The binder covers a strongly charged surface of a NUDIX domain-containing protein from Actinomycetes. Helices and loops of the target supply a cluster of acidic side chains, while other parts of the site offer a tyrosine, a tryptophan and several arginines.

Target sequence, possibly one domain of the protein: MTFDLTAHIAGLARVRAAAGVLFRDSAGGVLLVRPTYKTGWEVPGGSVEADESPLAAARREVREELGVDFPVGRLLVVDWVAADGPWDAGLMFLFDGGTVSPAAVASIVLPPDELSGFEFVALASLDGFLRPRLARRVREALLTEGGVYLEGGYQTSPSRQSQISGADRSSGMTPGKT

Starting minibinder, 73 residues: MVLISDSLADKIVRNFPNSEEIKRVAARYKELAKIYRARKKAGLAPEPAVAAELEKLKPILRKAKQVDADGPG

Folding the sequences together gives this model.
């Protein structure tokens, strides 16, 4: 009986991955970029490349798309996207870019063959800029404390610990220390 | 800008590492774009055949760029 490791690994599930970063201005608007190659707006980011972690991809895309080396912080969301037609299932990562100063904004330099502009967009206005799934992902990333796991831009199940009112003690996760 | 830069073309190839077609198209595009930019720098009109082939190849690369890991949703 011969176990073929190479064949076994080739048979394991694979998923597509992408990573983006959510930068905010002082008004709480989210930085979106406008691609030249398609309609609609996007979060700064892109596909995770071979031998690259999602965080490394996020940092690379910020440098490539914004022309600056803005810090990229903690993970805000992982969103599992089910297979759909020719698109296999995927994992989409959003990282926290924090609030950028007006001076930092002034330093942005877009690659003109890839991006035609950028805007800071209020969370309430995202549906006018982003496809529904991406808008949900961005809102959940910024409105949920801590990291969140999503499927198709939706939370799968809220934690019962997060619903404490008055008593201060909840099951499981202990909210006292955050 | 009208042309896809070498940098963007290389990025597209990295995003499709198993596509010999994308590699071939990107390489050809970069070759022709170099010729096109050299003539423009020299103050000359583009060669019609070069311009025409660039216009045929550009949509292939732009469509590839549209196909990202997040998909259509």
């Amino acid at each position: 009986m011969t176990f073929d490791l190479t064949a076994h690994i080739a048979g394991l599930a694979r998923v597509r991955a992408a990573a983006g970063v959510l930068f905010r201005d002082s008004a709480g608007g989210v930085l979106l970029v406008r691609p030249t190659y398609k309609t609609g707006w996007e979060v700064p980011g892109g596909s995770v490349e071979a031998d690259e972690s999602p965080l490394a991809a996020a940092r690379r895309e910020v440098r490539e798309e914004l022309g600056v080396d803005f810090p990229v912080g903690r993970l805000l969301v992982v969103d599992w996207v089910a297979a759909d037609g020719p698109w296999d299932a995927g994992l989409m990562f959003l990282f926290d870019g924090g609030t950028v100063s007006p001076a930092a904004v002034a330093s942005i330099v877009l690659p003109p063959d890839e991006l035609s502009g950028f805007e800071f967009v209020a969370l309430a206005s995202l549906d006018g800029f982003l496809r529904p799934r991406l808008a949900r992902r961005v809102r959940e990333a910024l409105l949920t404390e801590g990291g969140v796991y999503l499927e198709g831009g939706y939370q799968t199940s809220p934690s019962r610990q997060s619903q404490i009112s008055g008593a201060d003690r909840s099951s499981g996760m202990t909210p006292g220390k955050t | 800008m009208v042309l896809i830069s070498d940098s963007l073309a290389d990025k597209i190839v990295r995003n499709f590492p198993n596509s010999e077609e994308i590699k071939r198209v990107a390489a050809r595009y970069k070759e022709l774009a170099k010729i096109y930019r050299a003539r423009k720098k020299a103050g000359l009109a583009p060669e019609p055949a070069v311009a025409a082939e660039l216009e045929k190849l550009k949509p292939i690369l732009r469509k590839a760029k549209q196909v990202d890991a997040d998909g259509p949703g």

Initially, binder helix 1 faces target E49, E61, E64 and E114, while helix 3 and the tail run past target Y37, K38 and W87. All structures and binding effects here are computed; none is measured. Each round mutates the working design, meaning the best so far.

## Round 1: S7R and D68I

Problem: How does the starting design respond to S7R in helix 1 and D68I in helix 3?

Solution: The pair is predicted to be beneficial, and both mutations are kept. Binder S7 has no steady partner, whereas R7 forms salt bridges with target E64 and E114. D68I gives up a salt bridge to target K38 but removes a negative charge near target E42, leaving an isoleucine that grazes target S47. Better charge matching plausibly helps, although the pose shifts and neither mutation is tested alone.

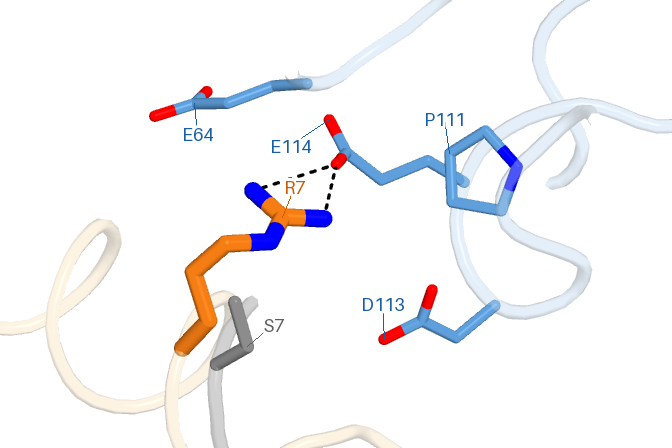
S7R beside target E64, D113 and E114, with the old side chain gray, the new one orange and target residues blue. Here and below, any dashes link polar atoms that lie close in one sampled model; the text follows the consensus of the predictions, so the two can differ.

## Round 2: R62Y

Problem: What does R62Y do in helix 3?

Solution: Computed binding goes up sharply, and Y62 joins the working design. The arginine hydrogen-bonds to target T36; the tyrosine instead lies against target Y37 and hydrogen-bonds to the target D113 backbone. A ring with a polar tip seems suited to linking these loops. Binder R7 also gains a salt bridge to target D113, and binder I68 settles against target W87.

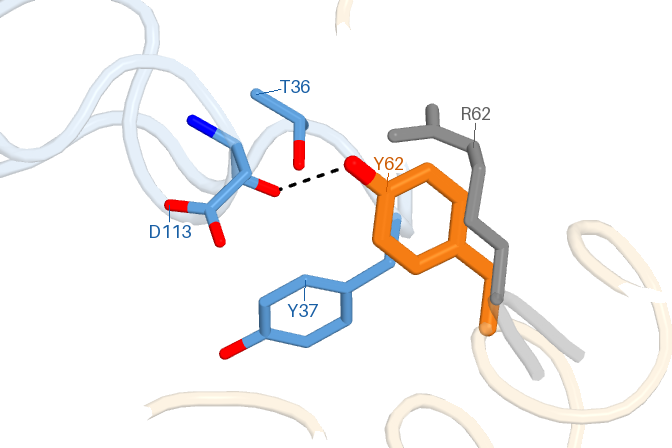
R62Y with target T36, Y37 and D113.

## Round 3: R14V

Problem: How does R14V in helix 1 fare?

Solution: It scores far below the working design. Valine still touches target E49 but cannot form arginine's salt bridge there. That loss apparently outweighs any relief from repulsion by target R60.

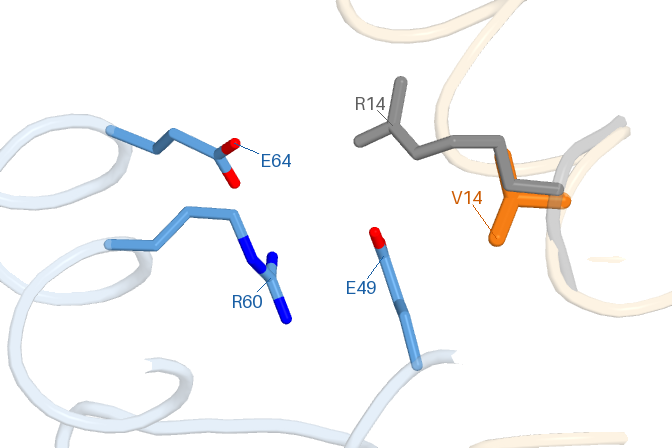
R14V with target E49, R60 and E64.

## Round 4: A69S

Problem: What follows from A69S in helix 3?

Solution: The mutation is predicted to be neutral, so A69 stays. Alanine rests against target K38, while serine hydrogen-bonds to it and touches target Y37. The new bond may merely repay the cost of displacing water.

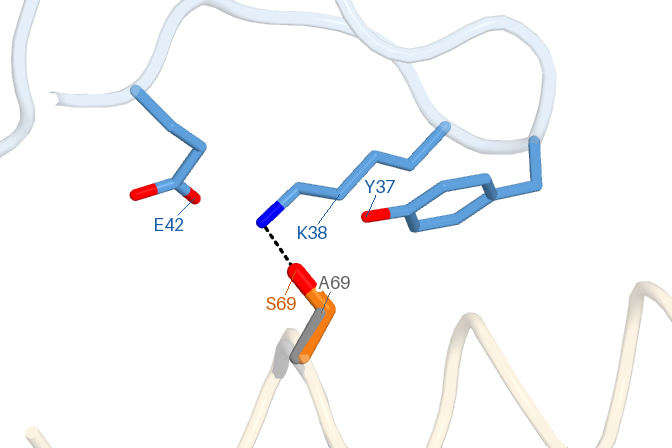
A69S with target Y37, K38 and E42.

## Round 5: Y62N and I68L

Problem: Where do Y62N and I68L, both in helix 3, leave the design?

Solution: It comes out far behind in the prediction. Asparagine still contacts target Y37 but lacks tyrosine's hydrogen bond to the target D113 backbone. Leucine loses isoleucine's packing against target W87 and only brushes target S47. Reach and shape may both matter, but their shares cannot be separated.

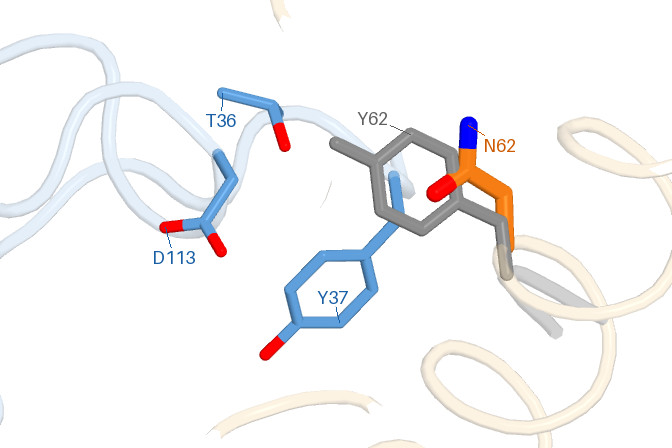
Y62N with target T36, Y37 and D113.

## Round 6: L8Y and G71F

Problem: What happens with L8Y in helix 1 and G71F in the tail?

Solution: Computed binding goes down steeply. Tyrosine keeps leucine's contacts with target D113 and E114. Where glycine skims target W87, phenylalanine packs against target R16, D84 and W87, while binder P72 loses its interactions with those residues. The ring may displace its neighbour, though L8Y could also contribute.

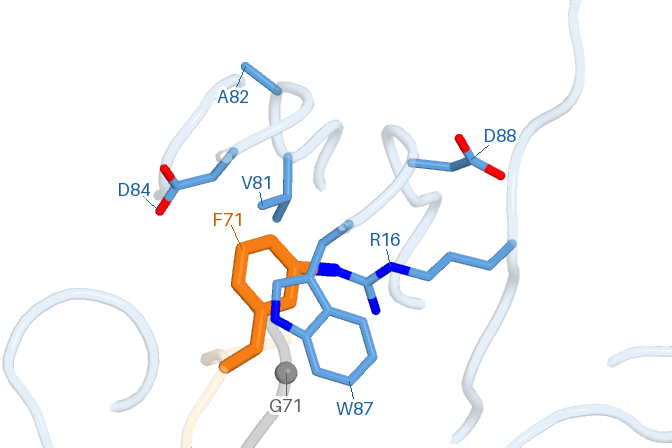
G71F with target R16, D84 and W87.

## Round 7: R7V and G71R

Problem: How does R7V in helix 1 combine with G71R in the tail?

Solution: The pair is predicted to be strongly deleterious. Valine touches target E64 but forfeits the salt bridges to target E64, D113 and E114. Binder R71 hydrogen-bonds to target S47 yet brings positive charge near target R16. Either lost attraction or new repulsion could be responsible.

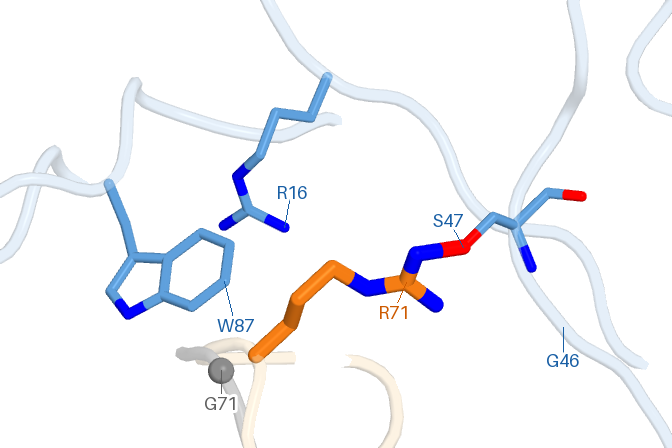
G71R with target R16, S47 and W87.

## Round 8: I4E

Problem: What is the effect of I4E in the N-terminal loop?

Solution: The variant is far inferior by the score. Isoleucine hardly meets target D113; glutamate hydrogen-bonds to it through the backbone and contacts target P112. However, binder V2, S5 and R7 each lose an interaction with target D113, suggesting that an added acid unsettles the loop on this acidic patch.

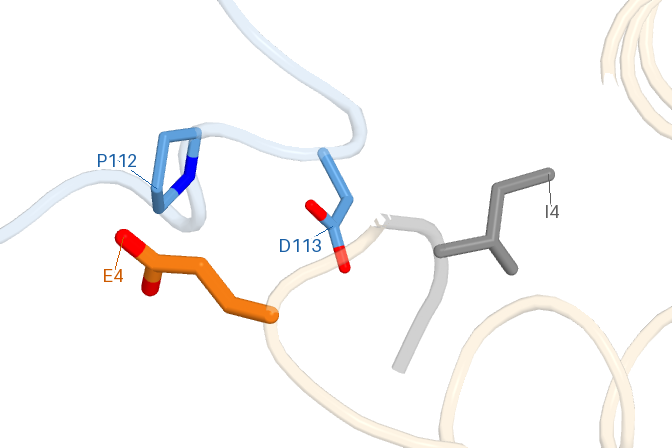
I4E with target P112 and D113, the old binder laid onto the new pose.

## Round 9: V2I

Problem: How does V2I, in the same loop, compare?

Solution: It scores about level with the working design, which keeps V2. Both side chains rest against target D113, and the extra carbon finds no new partner.

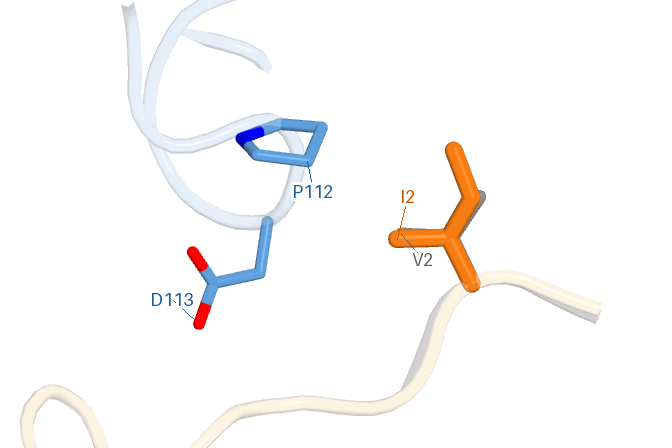
V2I with target P112 and D113.

## Round 10: I4F and P72Y

Problem: What do I4F and P72Y, at opposite ends of the binder, do together?

Solution: They come out far behind in the prediction. Binder position 4 still only grazes target D113. Tyrosine trades proline's packing against target D84 and W87 for target R16, A17, A18, S47 and M92. Meanwhile, binder Y62 loses its hydrogen bond and binder I68 leaves target W87, so accommodating the rings may disturb helix 3.

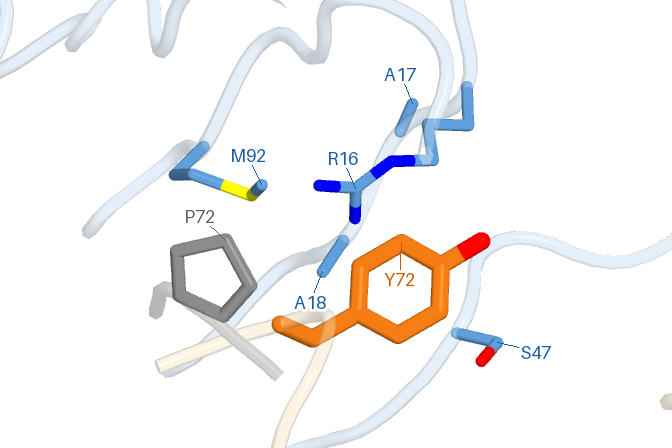
P72Y with target R16, A18, S47 and M92, the old binder laid onto the new pose.

## Round 11: P72F

Problem: What about P72F alone in the tail?

Solution: Computed binding goes down. Phenylalanine occupies the same patch as the tyrosine, and binder I68 again loses target W87. A large ring here seems to cost more than its new contacts return.

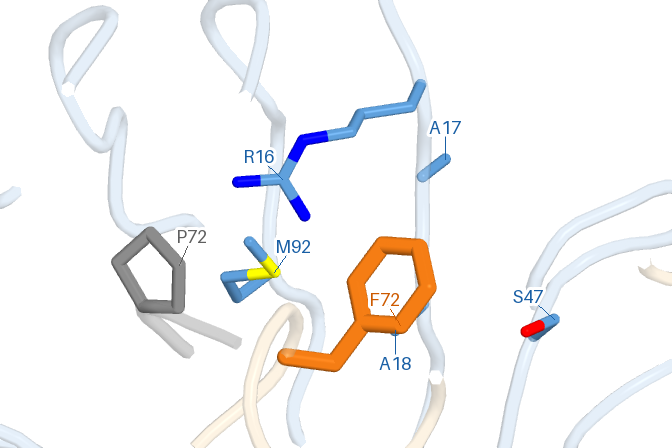
P72F with target R16, A18, S47 and M92, the old binder laid onto the new pose.

## Round 12: P72N

Problem: How does the tail respond to P72N?

Solution: The predicted effect is neutral, and P72 stays. Asparagine touches target A18 and hydrogen-bonds to target S47, while binder G71 takes over the backbone bond to target R16. Proline's contacts therefore look replaceable. Unlike the aromatic variants, this one preserves binder I68 against target W87, which may explain the difference.

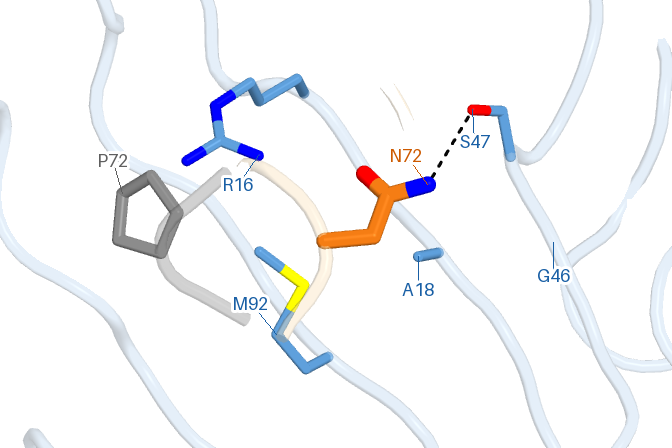
P72N with target R16, A18 and S47, the old binder laid onto the new pose.

## Round 13: Y62G and V67S

Problem: What results from Y62G and V67S in helix 3?

Solution: The variant scores far below the working design. Its pose is too uncertain to assign contacts. The mutations remove the ring that meets target Y37 and a hydrophobic group that meets target W87; glycine may also loosen the helix.

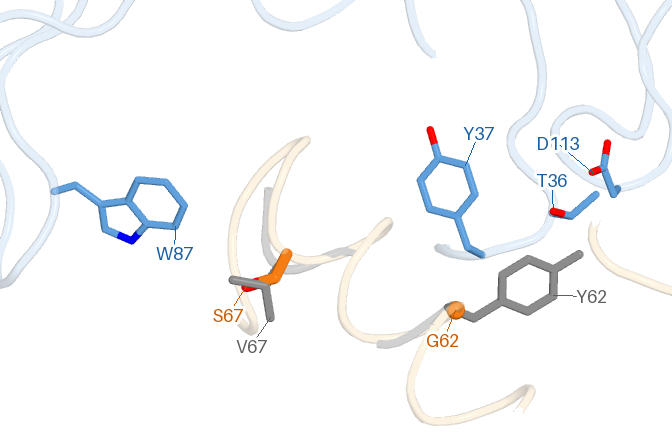
Y62G and V67S laid onto the earlier pose, with target Y37, W87 and D113.

## Round 14: L8K and P72E

Problem: How do L8K in helix 1 and P72E in the tail fare?

Solution: Together they are predicted to be highly deleterious. Charges replace leucine's packing against target D113 and E114 and proline's against target D84 and W87. No reliable pose emerges, so contacts cannot explain the drop.

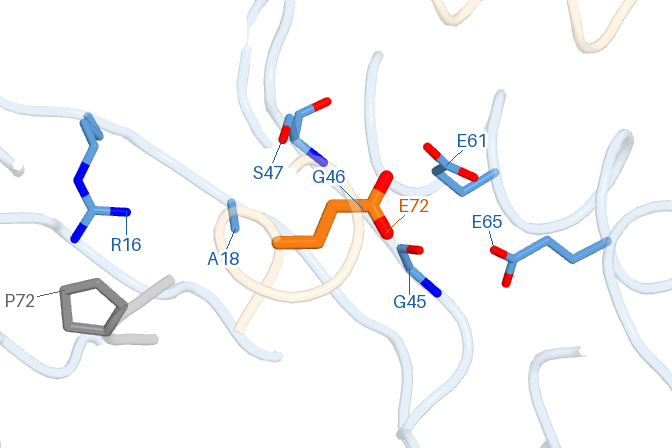
P72E laid onto the earlier pose, with target R16, S47, E61 and E65.

## Round 15: V2A and D70L

Problem: What comes of V2A in the N-terminal loop with D70L in helix 3?

Solution: Computed binding goes down markedly. Alanine loses valine's contact with target D113. Where aspartate only brushes target K38, leucine packs against target A18 and M92, but binder R7, I68 and P72 lose interactions with target E64, W87 and R16, respectively. These scattered losses may outweigh the new packing.

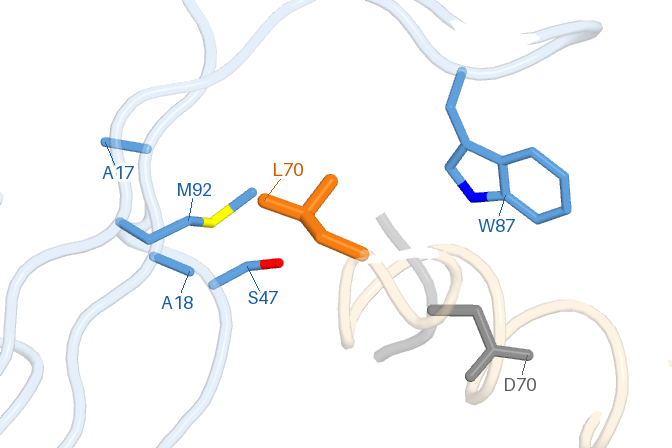
D70L with target A18, W87 and M92, the old binder laid onto the new pose.

## What the target favors

The best design overall carries S7R, R62Y and D68I. It scores far above the start, with a confidently predicted interface.

Final sequence: MVLISDRLADKIVRNFPNSEEIKRVAARYKELAKIYRARKKAGLAPEPAVAAELEKLKPILYKAKQVIADGPG

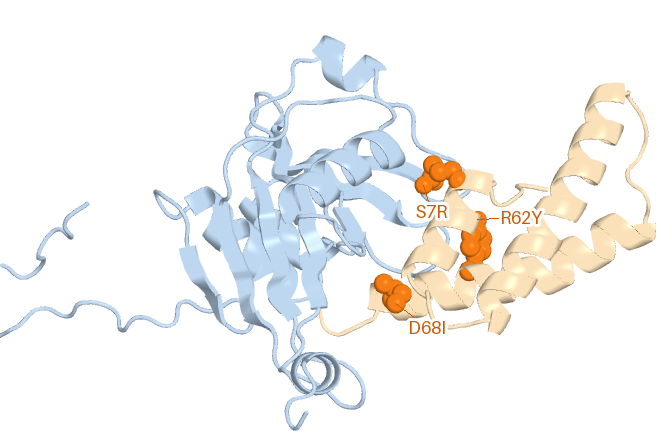
The final complex, with the target pale blue, the binder pale orange and side chains that differ from the start as orange spheres.

On helix 1, the predictions favor long, positive side chains: binder R7, K11 and R14 together pair with target E49, E61, E64, D113 and E114. Only R14 is tested alone. Nearby, binder V2, S5 and L8 hold target D113 through packing and hydrogen bonds, with isoleucine serving equally at position 2.

On helix 3, they favor tyrosine at binder position 62, linking target Y37 to the target D113 backbone, with binder K65 pairing with target E114. Branched hydrophobic residues at binder positions 67 and 68 cover target W87, and position 69 accepts alanine or serine. In the tail, whose backbone meets target R16, R133 and R137, proline or asparagine suits position 72.

The predictions argue against an acid at binder position 4, losing the charge at 14 and an aromatic ring at 72. Large residues at 71 and small ones at 62 also look unfavorable, though only paired mutations test them. Extra contacts appear to be a poor trade when they disrupt those already in place.